Interviewer: The site has a glutamate on a helix where CDR3 side chains converge. It belongs to our target, a DUF3606 domain-containing protein, and the binder is a nanobody, numbered sequentially along its chain.

Target: MNWQSITRNWGLTAERLPQRFPHLDSDELRARPRSREELTAEIARRHDLTLQEAERELDDWAFALGAAQKLDRLAG

Starting nanobody: QVQLVESGGGLVQAGGSLRLSCAASRRLFRRSIIAWFRQAPGKEREFVAKIDPKDGSTTYGDSVKGRFTISRDNAEYLVYLQMDSLKPEDTAVYYCAARHRGLPYPLNEGYRYWGQGTQVTVSS

Co-folded model of the target and the binder:
């Protein structure tokens, strides 16, 4: 799933991100959408990860989100 | 970069004991849940045991509970797997793996770092 698809509804994305990345704050995220690079750096800083580790975790989250959306369409 | 290295594998008779060691980088050791997995030929990789770096809590797979003990040596950055009452079905390549403690993962997922494995062979 590409970044543009994930951020099409930034309000929803801001609610979902703290479920995987608990040190992010939904209200702070909702106030201003992030680029992928900004979010990766913020995840790294707040979770004591390297940029590479944070990028991998964000990619895994984006892949899992895309798979869940596909399953919902198939089930529905 | 090599961040986890297993050692201590070998050939042992059924009923015997063996201790595996996992040497971890200082960074991974201090902040990661470290676990052992194993894989026998033709089988899927199986969770064996894990240990939390902060409170030392342990979890074991059902097939090894009561026979295997996972522990930490904080001075040497080592995680041990003491394997007692070994059976031929314990024969496998044993892997040390690490995942970040601070991220929520389903039970045996999220392991981002893996050693190359050490062979354990239990003869009948």

How do they meet?

Designer: Every structure and binding effect here is computed, not measured. That glutamate is the target's Glu57, on a helical stretch with Glu53, Arg56 and Asp60. The nanobody's CDR3 covers this stretch and the target's Arg20, Pro22, His47 and Leu49, while CDR1 reaches the target's Asp48 and Glu53. Each mutant is compared with the incumbent, the best design so far.

Interviewer: Would arginine in place of the binder's Tyr105, in CDR3, tighten or loosen the grip?

Designer: Loosen it, by prediction. Tyrosine hydrogen-bonds to the target's Glu57. Arginine might seem a natural partner for that acid, but the mutant has no reliable pose. Perhaps a flexible cation is a poor substitute for a rigid ring near the target's Arg20.

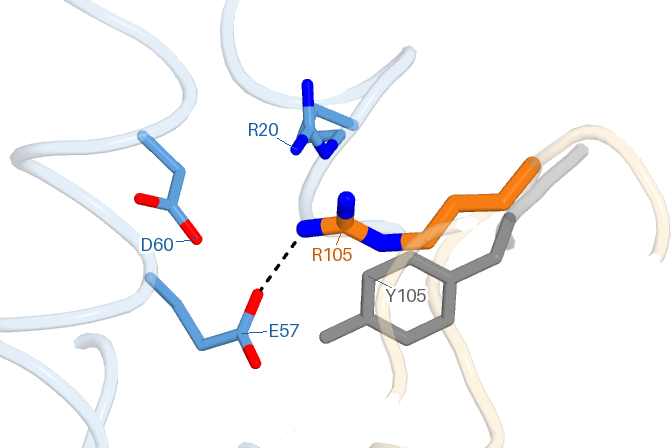
Arginine in place of Tyr105 near Arg20, Glu57 and Asp60, with the old side chain gray, the new one orange and target residues blue. Only one of the repeated predictions is pictured each time, with dashes for its possible hydrogen bonds; the description keeps to bonds found in a majority of the models.

Interviewer: Evaluate phenylalanine in place of Tyr105 together with leucine in place of Arg112, also in CDR3.

Designer: The pair probably underperforms the incumbent. Phenylalanine lacks the hydroxyl for bonding to the target's Glu57, and leucine cannot make arginine's salt bridges to Glu57 and Asp60. The pose is uncertain, and neither swap can be blamed individually.

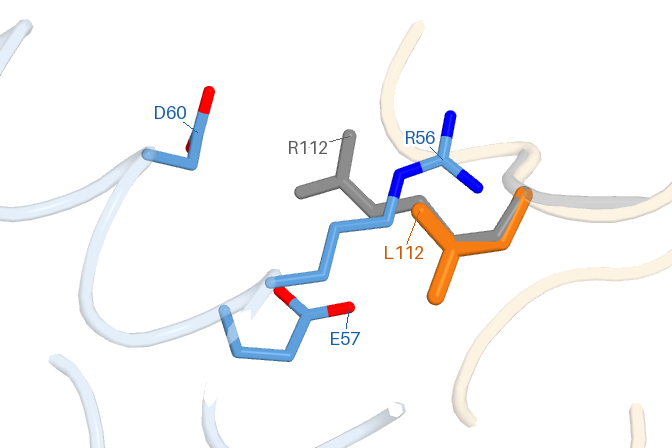
Leucine in place of Arg112, laid onto the earlier pose, with the target's Arg56, Glu57 and Asp60.

Interviewer: Could tyrosine in place of Arg112, alone, give a tighter hold?

Designer: No, a looser hold is predicted. Besides its salt bridges, the binder's arginine rests against the target's Arg56 and Asp60, and its backbone hydrogen-bonds to Arg56. Tyrosine, which yields no dependable pose, would remove the like-charge repulsion from the target's Arg20 and Arg56, but pairing with the acids seems to matter more.

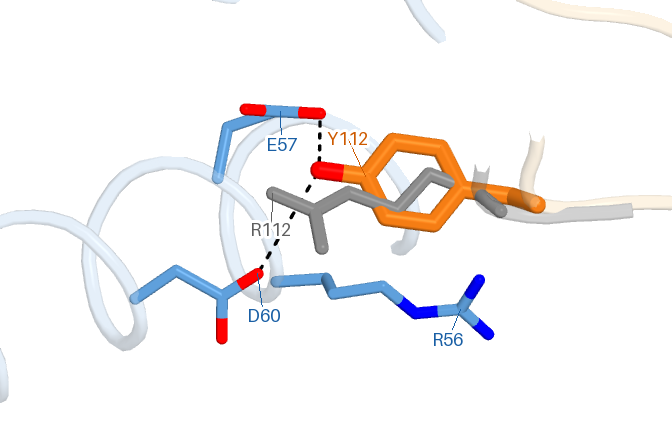
Tyrosine in place of Arg112, beside the target's Arg56, Glu57 and Asp60.

Interviewer: Rate threonine in place of Arg112.

Designer: Harmful, most likely. The mutant cannot be placed with confidence. Threonine is polar but short and neutral, so it presumably cannot span the target's Glu57 and Asp60 as arginine does.

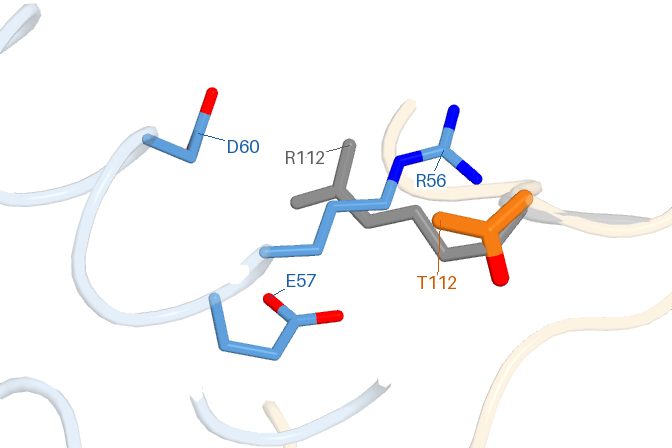
Threonine in place of Arg112, laid onto the earlier pose, with the target's Arg56, Glu57 and Asp60.

Interviewer: Next door in CDR3, would asparagine in place of Tyr113 tighten the grip or loosen it?

Designer: It is expected to loosen it. Tyrosine both lies against the target's Glu53 and hydrogen-bonds to it. Asparagine can donate a hydrogen bond too, but has less reach and surface. That may be the cost, though its contacts are unresolved.

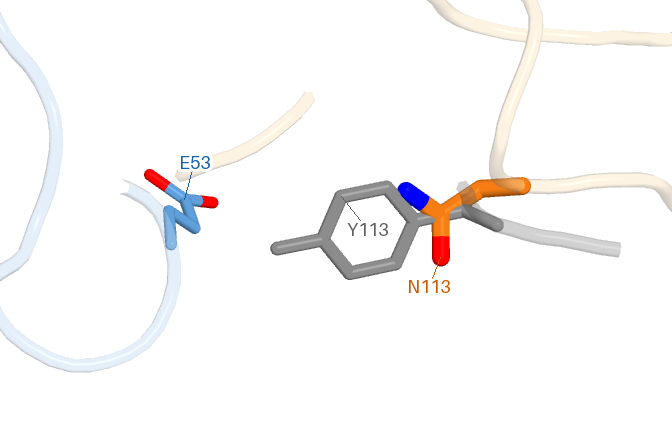
Asparagine in place of Tyr113, beside the target's Glu53.

Interviewer: How does arginine in place of Tyr113 compare with the incumbent?

Designer: It probably falls short. Arginine has the reach and a charge complementary to the target's Glu53, yet no convincing pose emerges. Taken with asparagine, this suggests that the ring contributes something a hydrogen-bond donor alone does not.

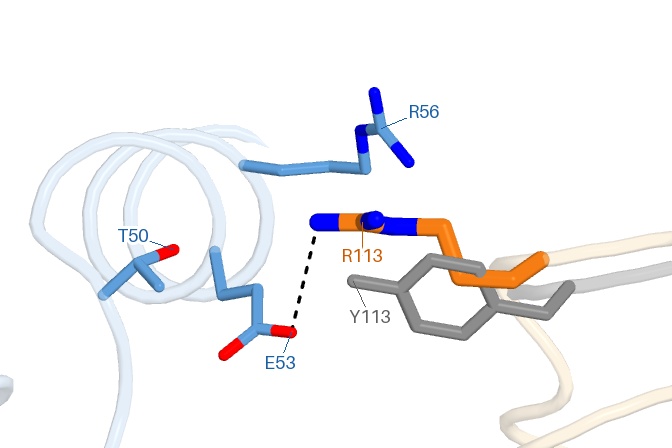
Arginine in place of Tyr113, near the target's Thr50, Glu53 and Arg56.

Interviewer: Could valine in place of Arg27 in CDR1, plus tyrosine in place of Gly102 in CDR3, strengthen the hold?

Designer: No, the computed hold is looser. Arg27 forms a salt bridge with the target's Glu53 and a hydrogen bond to the backbone of Asp48, and valine's side chain can do neither. Gly102 only grazes the target's Pro22. With the pose unsettled, either swap could be responsible.

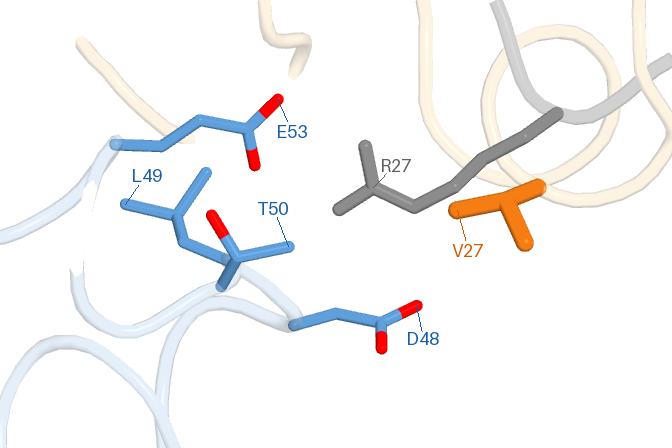
Valine in place of Arg27, near the target's Asp48, Leu49, Thr50 and Glu53.

Interviewer: How do you rate tryptophan in place of Arg112?

Designer: Most likely harmful, with no trustworthy pose. A broad ring could in principle stack against the target's Arg56, but it offers no charge to Glu57 and Asp60. Bulk apparently doesn't replace those salt bridges.

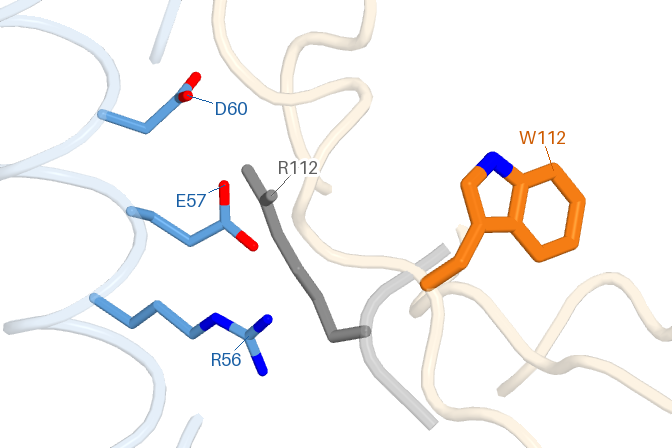
Tryptophan in place of Arg112, laid onto the earlier pose, with the target's Arg56, Glu57 and Asp60.

Interviewer: Would tryptophan in place of Leu103, in CDR3, tighten or loosen the grip?

Designer: Loosen it, the prediction says. Leucine nestles against the target's His47 and Glu57. Tryptophan is also hydrophobic, but may be too large for that space. Its position is too uncertain to confirm a clash.

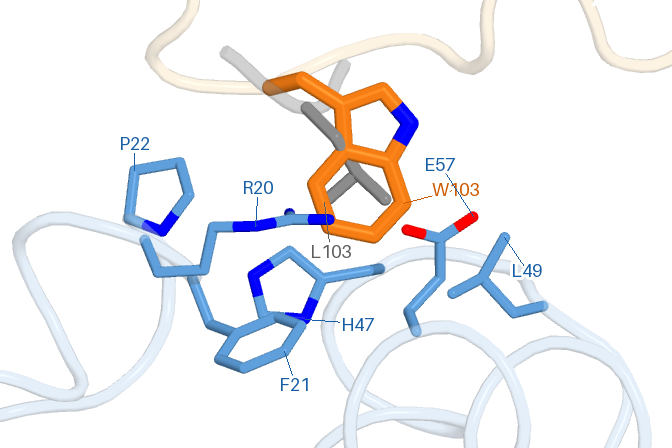
Tryptophan in place of Leu103, among the target's Arg20, Phe21, Pro22, His47, Leu49 and Glu57.

Interviewer: Evaluate leucine in place of Tyr105.

Designer: It probably underperforms the incumbent, and its pose is unclear. Leucine cannot hydrogen-bond to the target's Glu57. Since the arginine mutant also suffers, I infer that this spot suits a ring and a hydroxyl together.

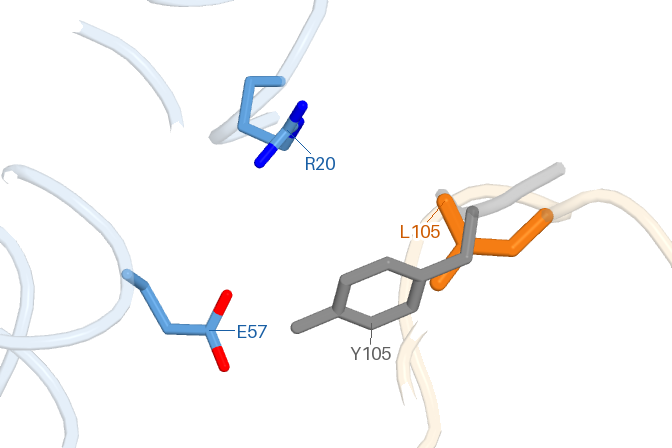
Leucine in place of Tyr105, laid onto the earlier pose, with the target's Arg20 and Glu57.

Interviewer: Could serine in place of Pro104 in CDR3, with tyrosine in place of Arg112, give a tighter hold?

Designer: No, we expect a looser one. The binder's proline sits against the target's Arg20 and Pro22, and the mutant offers no firm pose for comparison. The tyrosine swap is unfavorable by itself, so this says little about serine.

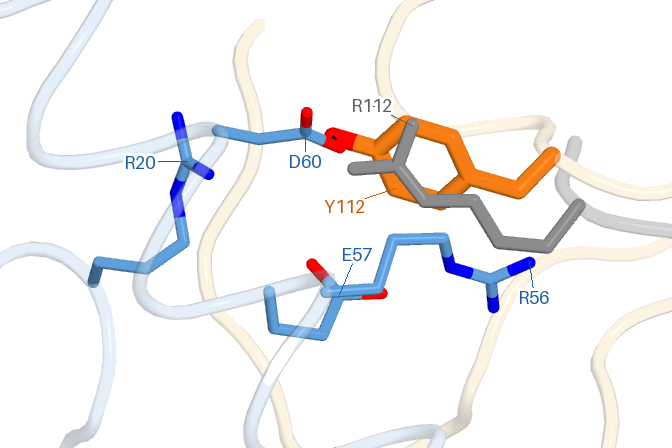
Tyrosine in place of Arg112, near the target's Arg20, Arg56, Glu57 and Asp60.

Interviewer: Rate isoleucine in place of Leu103.

Designer: Neutral, most likely, and the incumbent stays. Isoleucine keeps leucine's size and hydrophobicity, so it could plausibly fill the same space by the target's His47 and Glu57. Its pose is uncertain too, so contacts can't explain the tie.

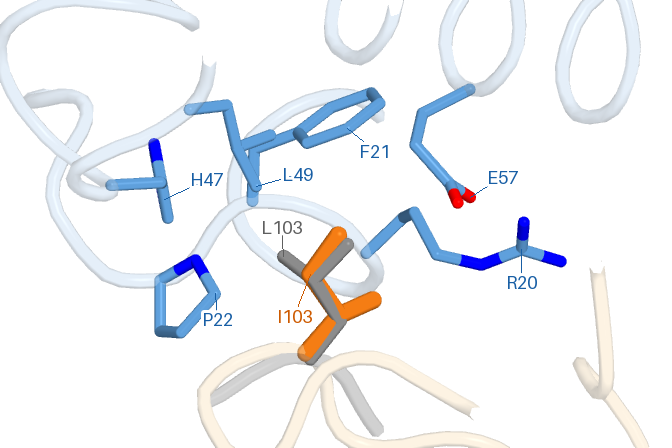
Isoleucine in place of Leu103, among the target's Arg20, Phe21, Pro22, His47, Leu49 and Glu57.

Interviewer: Would tyrosine in place of Gly102, on its own, tighten or loosen the grip?

Designer: The modelled grip loosens. Glycine hardly meets the target's Pro22, so there is little contact to lose. A long, rigid ring may fit poorly here, though no clear pose shows it. This swap could also account for the earlier result with valine in place of Arg27.

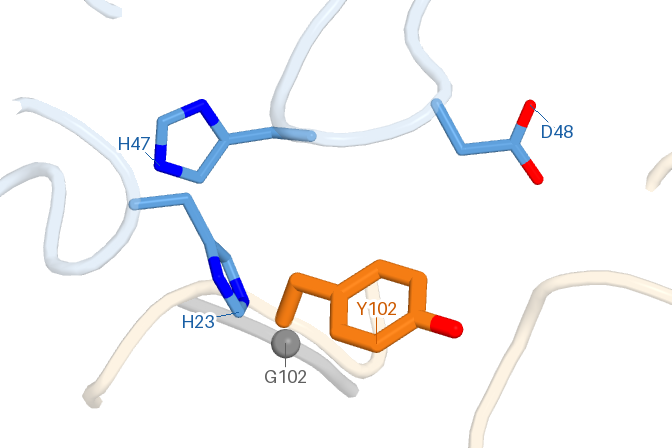
Tyrosine in place of Gly102, near the target's His23, His47 and Asp48.

Interviewer: Evaluate tryptophan in place of the binder's Pro53, in CDR2, together with leucine in place of Gly102.

Designer: The pair probably outperforms the incumbent, so both swaps carry forward. Leu102 now leans on the target's His47, and the neighboring Leu103 gains contact with the target's Phe21. The binder's position 53 has no consistent target contact before or after.

Some polar contacts go: Arg27's salt bridge to the target's Glu53, Arg31's to Asp48, and Arg112's backbone bond to Arg56. Added nonpolar packing may outweigh them, but nothing separates leucine's contribution from tryptophan's.

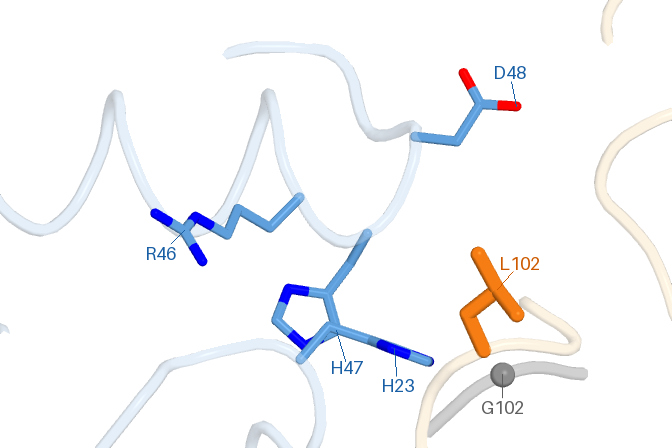
Leucine in place of Gly102, near the target's His23, Arg46, His47 and Asp48.

Interviewer: Could valine in place of Pro104 give this incumbent a tighter hold?

Designer: Yes, a far tighter predicted hold, and it becomes the incumbent. Proline here already touches the target's Arg20 and Pro22 and has a backbone hydrogen bond to Arg20. Valine keeps all that and adds a backbone-to-backbone hydrogen bond with Arg20, while the binder's Tyr105 settles against that arginine too. Proline has no amide hydrogen to donate, so restoring one while staying compact and nonpolar is a plausible explanation.

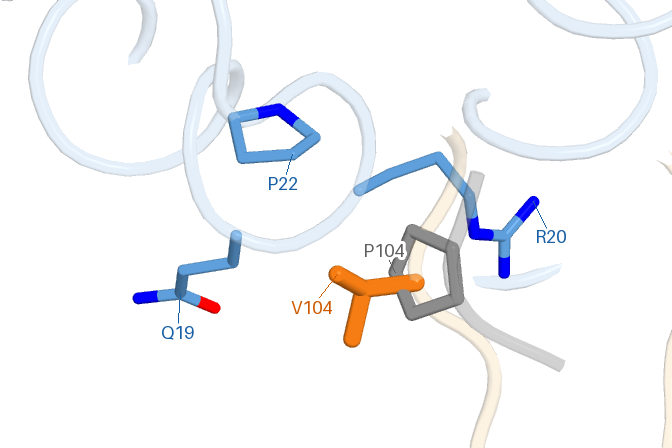
Valine in place of Pro104, beside the target's Gln19, Arg20 and Pro22.

Interviewer: Rate proline in place of His100, in CDR3.

Designer: Beneficial, most likely, and it carries forward. In the incumbent, histidine touches the target's Leu49 and Glu53, whereas proline keeps only Leu49. The contacts therefore don't explain the gain. Proline might stiffen the loop in a useful shape, but that is conjecture.

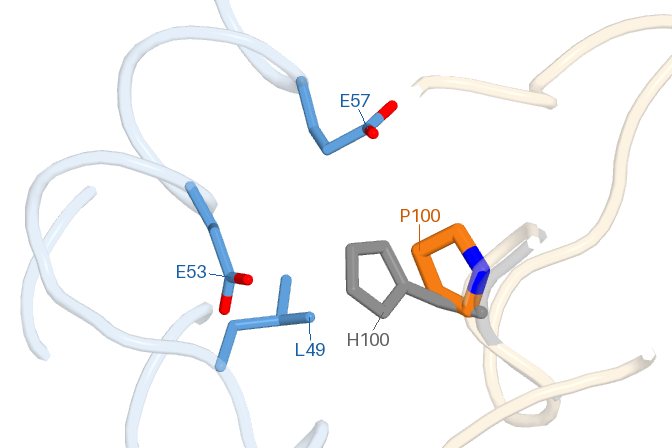
Proline in place of His100, near the target's Leu49, Glu53 and Glu57.

Interviewer: Would glutamine in place of Arg31 in CDR1, with arginine in place of Tyr105, tighten or loosen the grip?

Designer: Loosen it greatly, by prediction. Arg31 now forms a salt bridge with the target's Glu53, which neutral glutamine cannot. Tyr105 lies against the target's Arg20 and Glu57 and hydrogen-bonds to the latter, so arginine there could bring like charges together. No credible pose remains. That swap is also unfavorable in the starting design, leaving glutamine's share unknown.

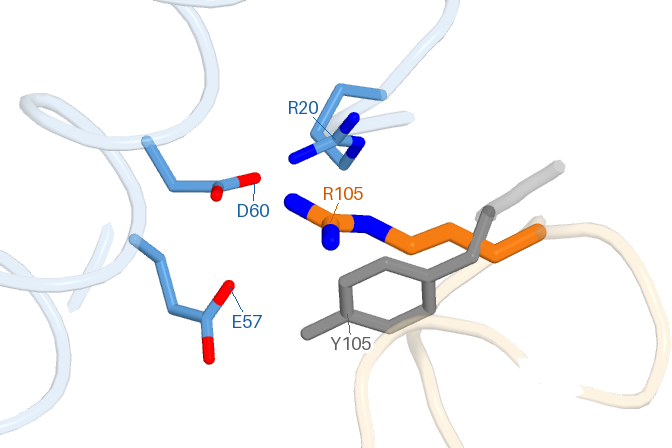
Arginine in place of Tyr105, laid onto the earlier pose, with the target's Arg20, Glu57 and Asp60.

Interviewer: Evaluate glutamate in place of Leu103.

Designer: It probably falls far below the incumbent. Leucine is now surrounded by the target's Arg20, Phe21, His47, Leu49 and Glu57. Glutamate gives no dependable pose, and I suspect that burying a negative charge among nonpolar groups, next to another acid, is costly.

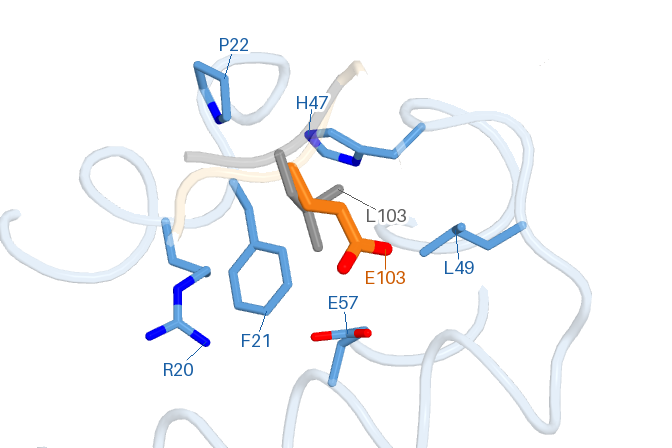
Glutamate in place of Leu103, among the target's Arg20, Phe21, Pro22, His47, Leu49 and Glu57.

Interviewer: Could serine in place of Arg112 give a tighter hold?

Designer: No, a looser hold is expected. Serine only brushes the target's Arg56 and Glu57, and the salt bridges to Glu57 and Asp60 disappear. The binder's Leu103 also loses contact with the target's Arg20 and Leu49, which suggests that Arg112 helps seat the rest of the loop.

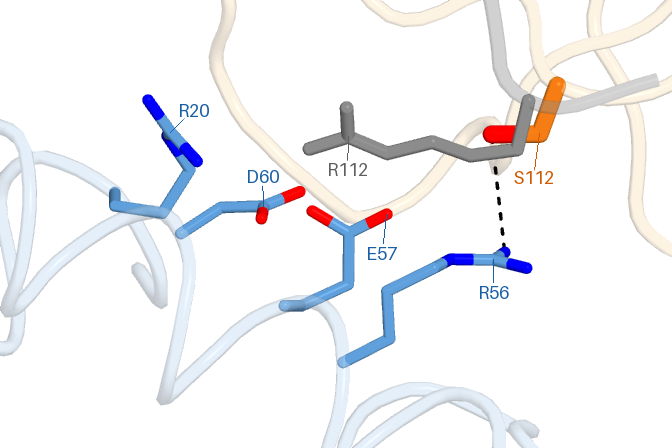
Serine in place of Arg112, near the target's Arg20, Arg56, Glu57 and Asp60.

Interviewer: Which design comes out best overall?

Designer: The one with tryptophan in place of Pro53, proline in place of His100, leucine in place of Gly102 and valine in place of Pro104. It is predicted to bind far better than the start, with moderate confidence in the interface.

Final nanobody: QVQLVESGGGLVQAGGSLRLSCAASRRLFRRSIIAWFRQAPGKEREFVAKIDWKDGSTTYGDSVKGRFTISRDNAEYLVYLQMDSLKPEDTAVYYCAARPRLLVYPLNEGYRYWGQGTQVTVSS

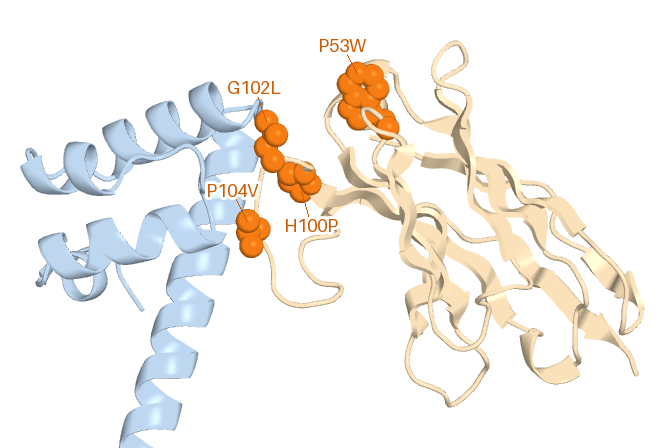
The final complex, with the target pale blue, the binder pale orange and side chains that differ from the start as orange spheres.

Interviewer: What does this target want from a binder?

Designer: The predictions favor a compact, nonpolar stretch of CDR3 flanked by partners for the target's acids. Position 103 suits leucine, or possibly isoleucine, against the target's Phe21, His47 and Leu49. Position 104 suits valine, with its backbone free to bond to the target's Arg20. Proline is favored at 100, by the target's Leu49. Leucine at 102 covers the target's His47, though its benefit is seen only alongside the binder's Trp53.

Around these, the predictions favor keeping Arg112 for the target's Glu57 and Asp60, Tyr105 for Glu57 and Arg20, and Tyr113 for Glu53. The binder's Arg27 and Arg31 both pair with Glu53 in the final model, although neither is tested alone.

They argue against neutral residues at 112, tryptophan or glutamate at 103, tyrosine at 102, and trading Tyr105 or Tyr113 for arginine merely because an acid lies nearby.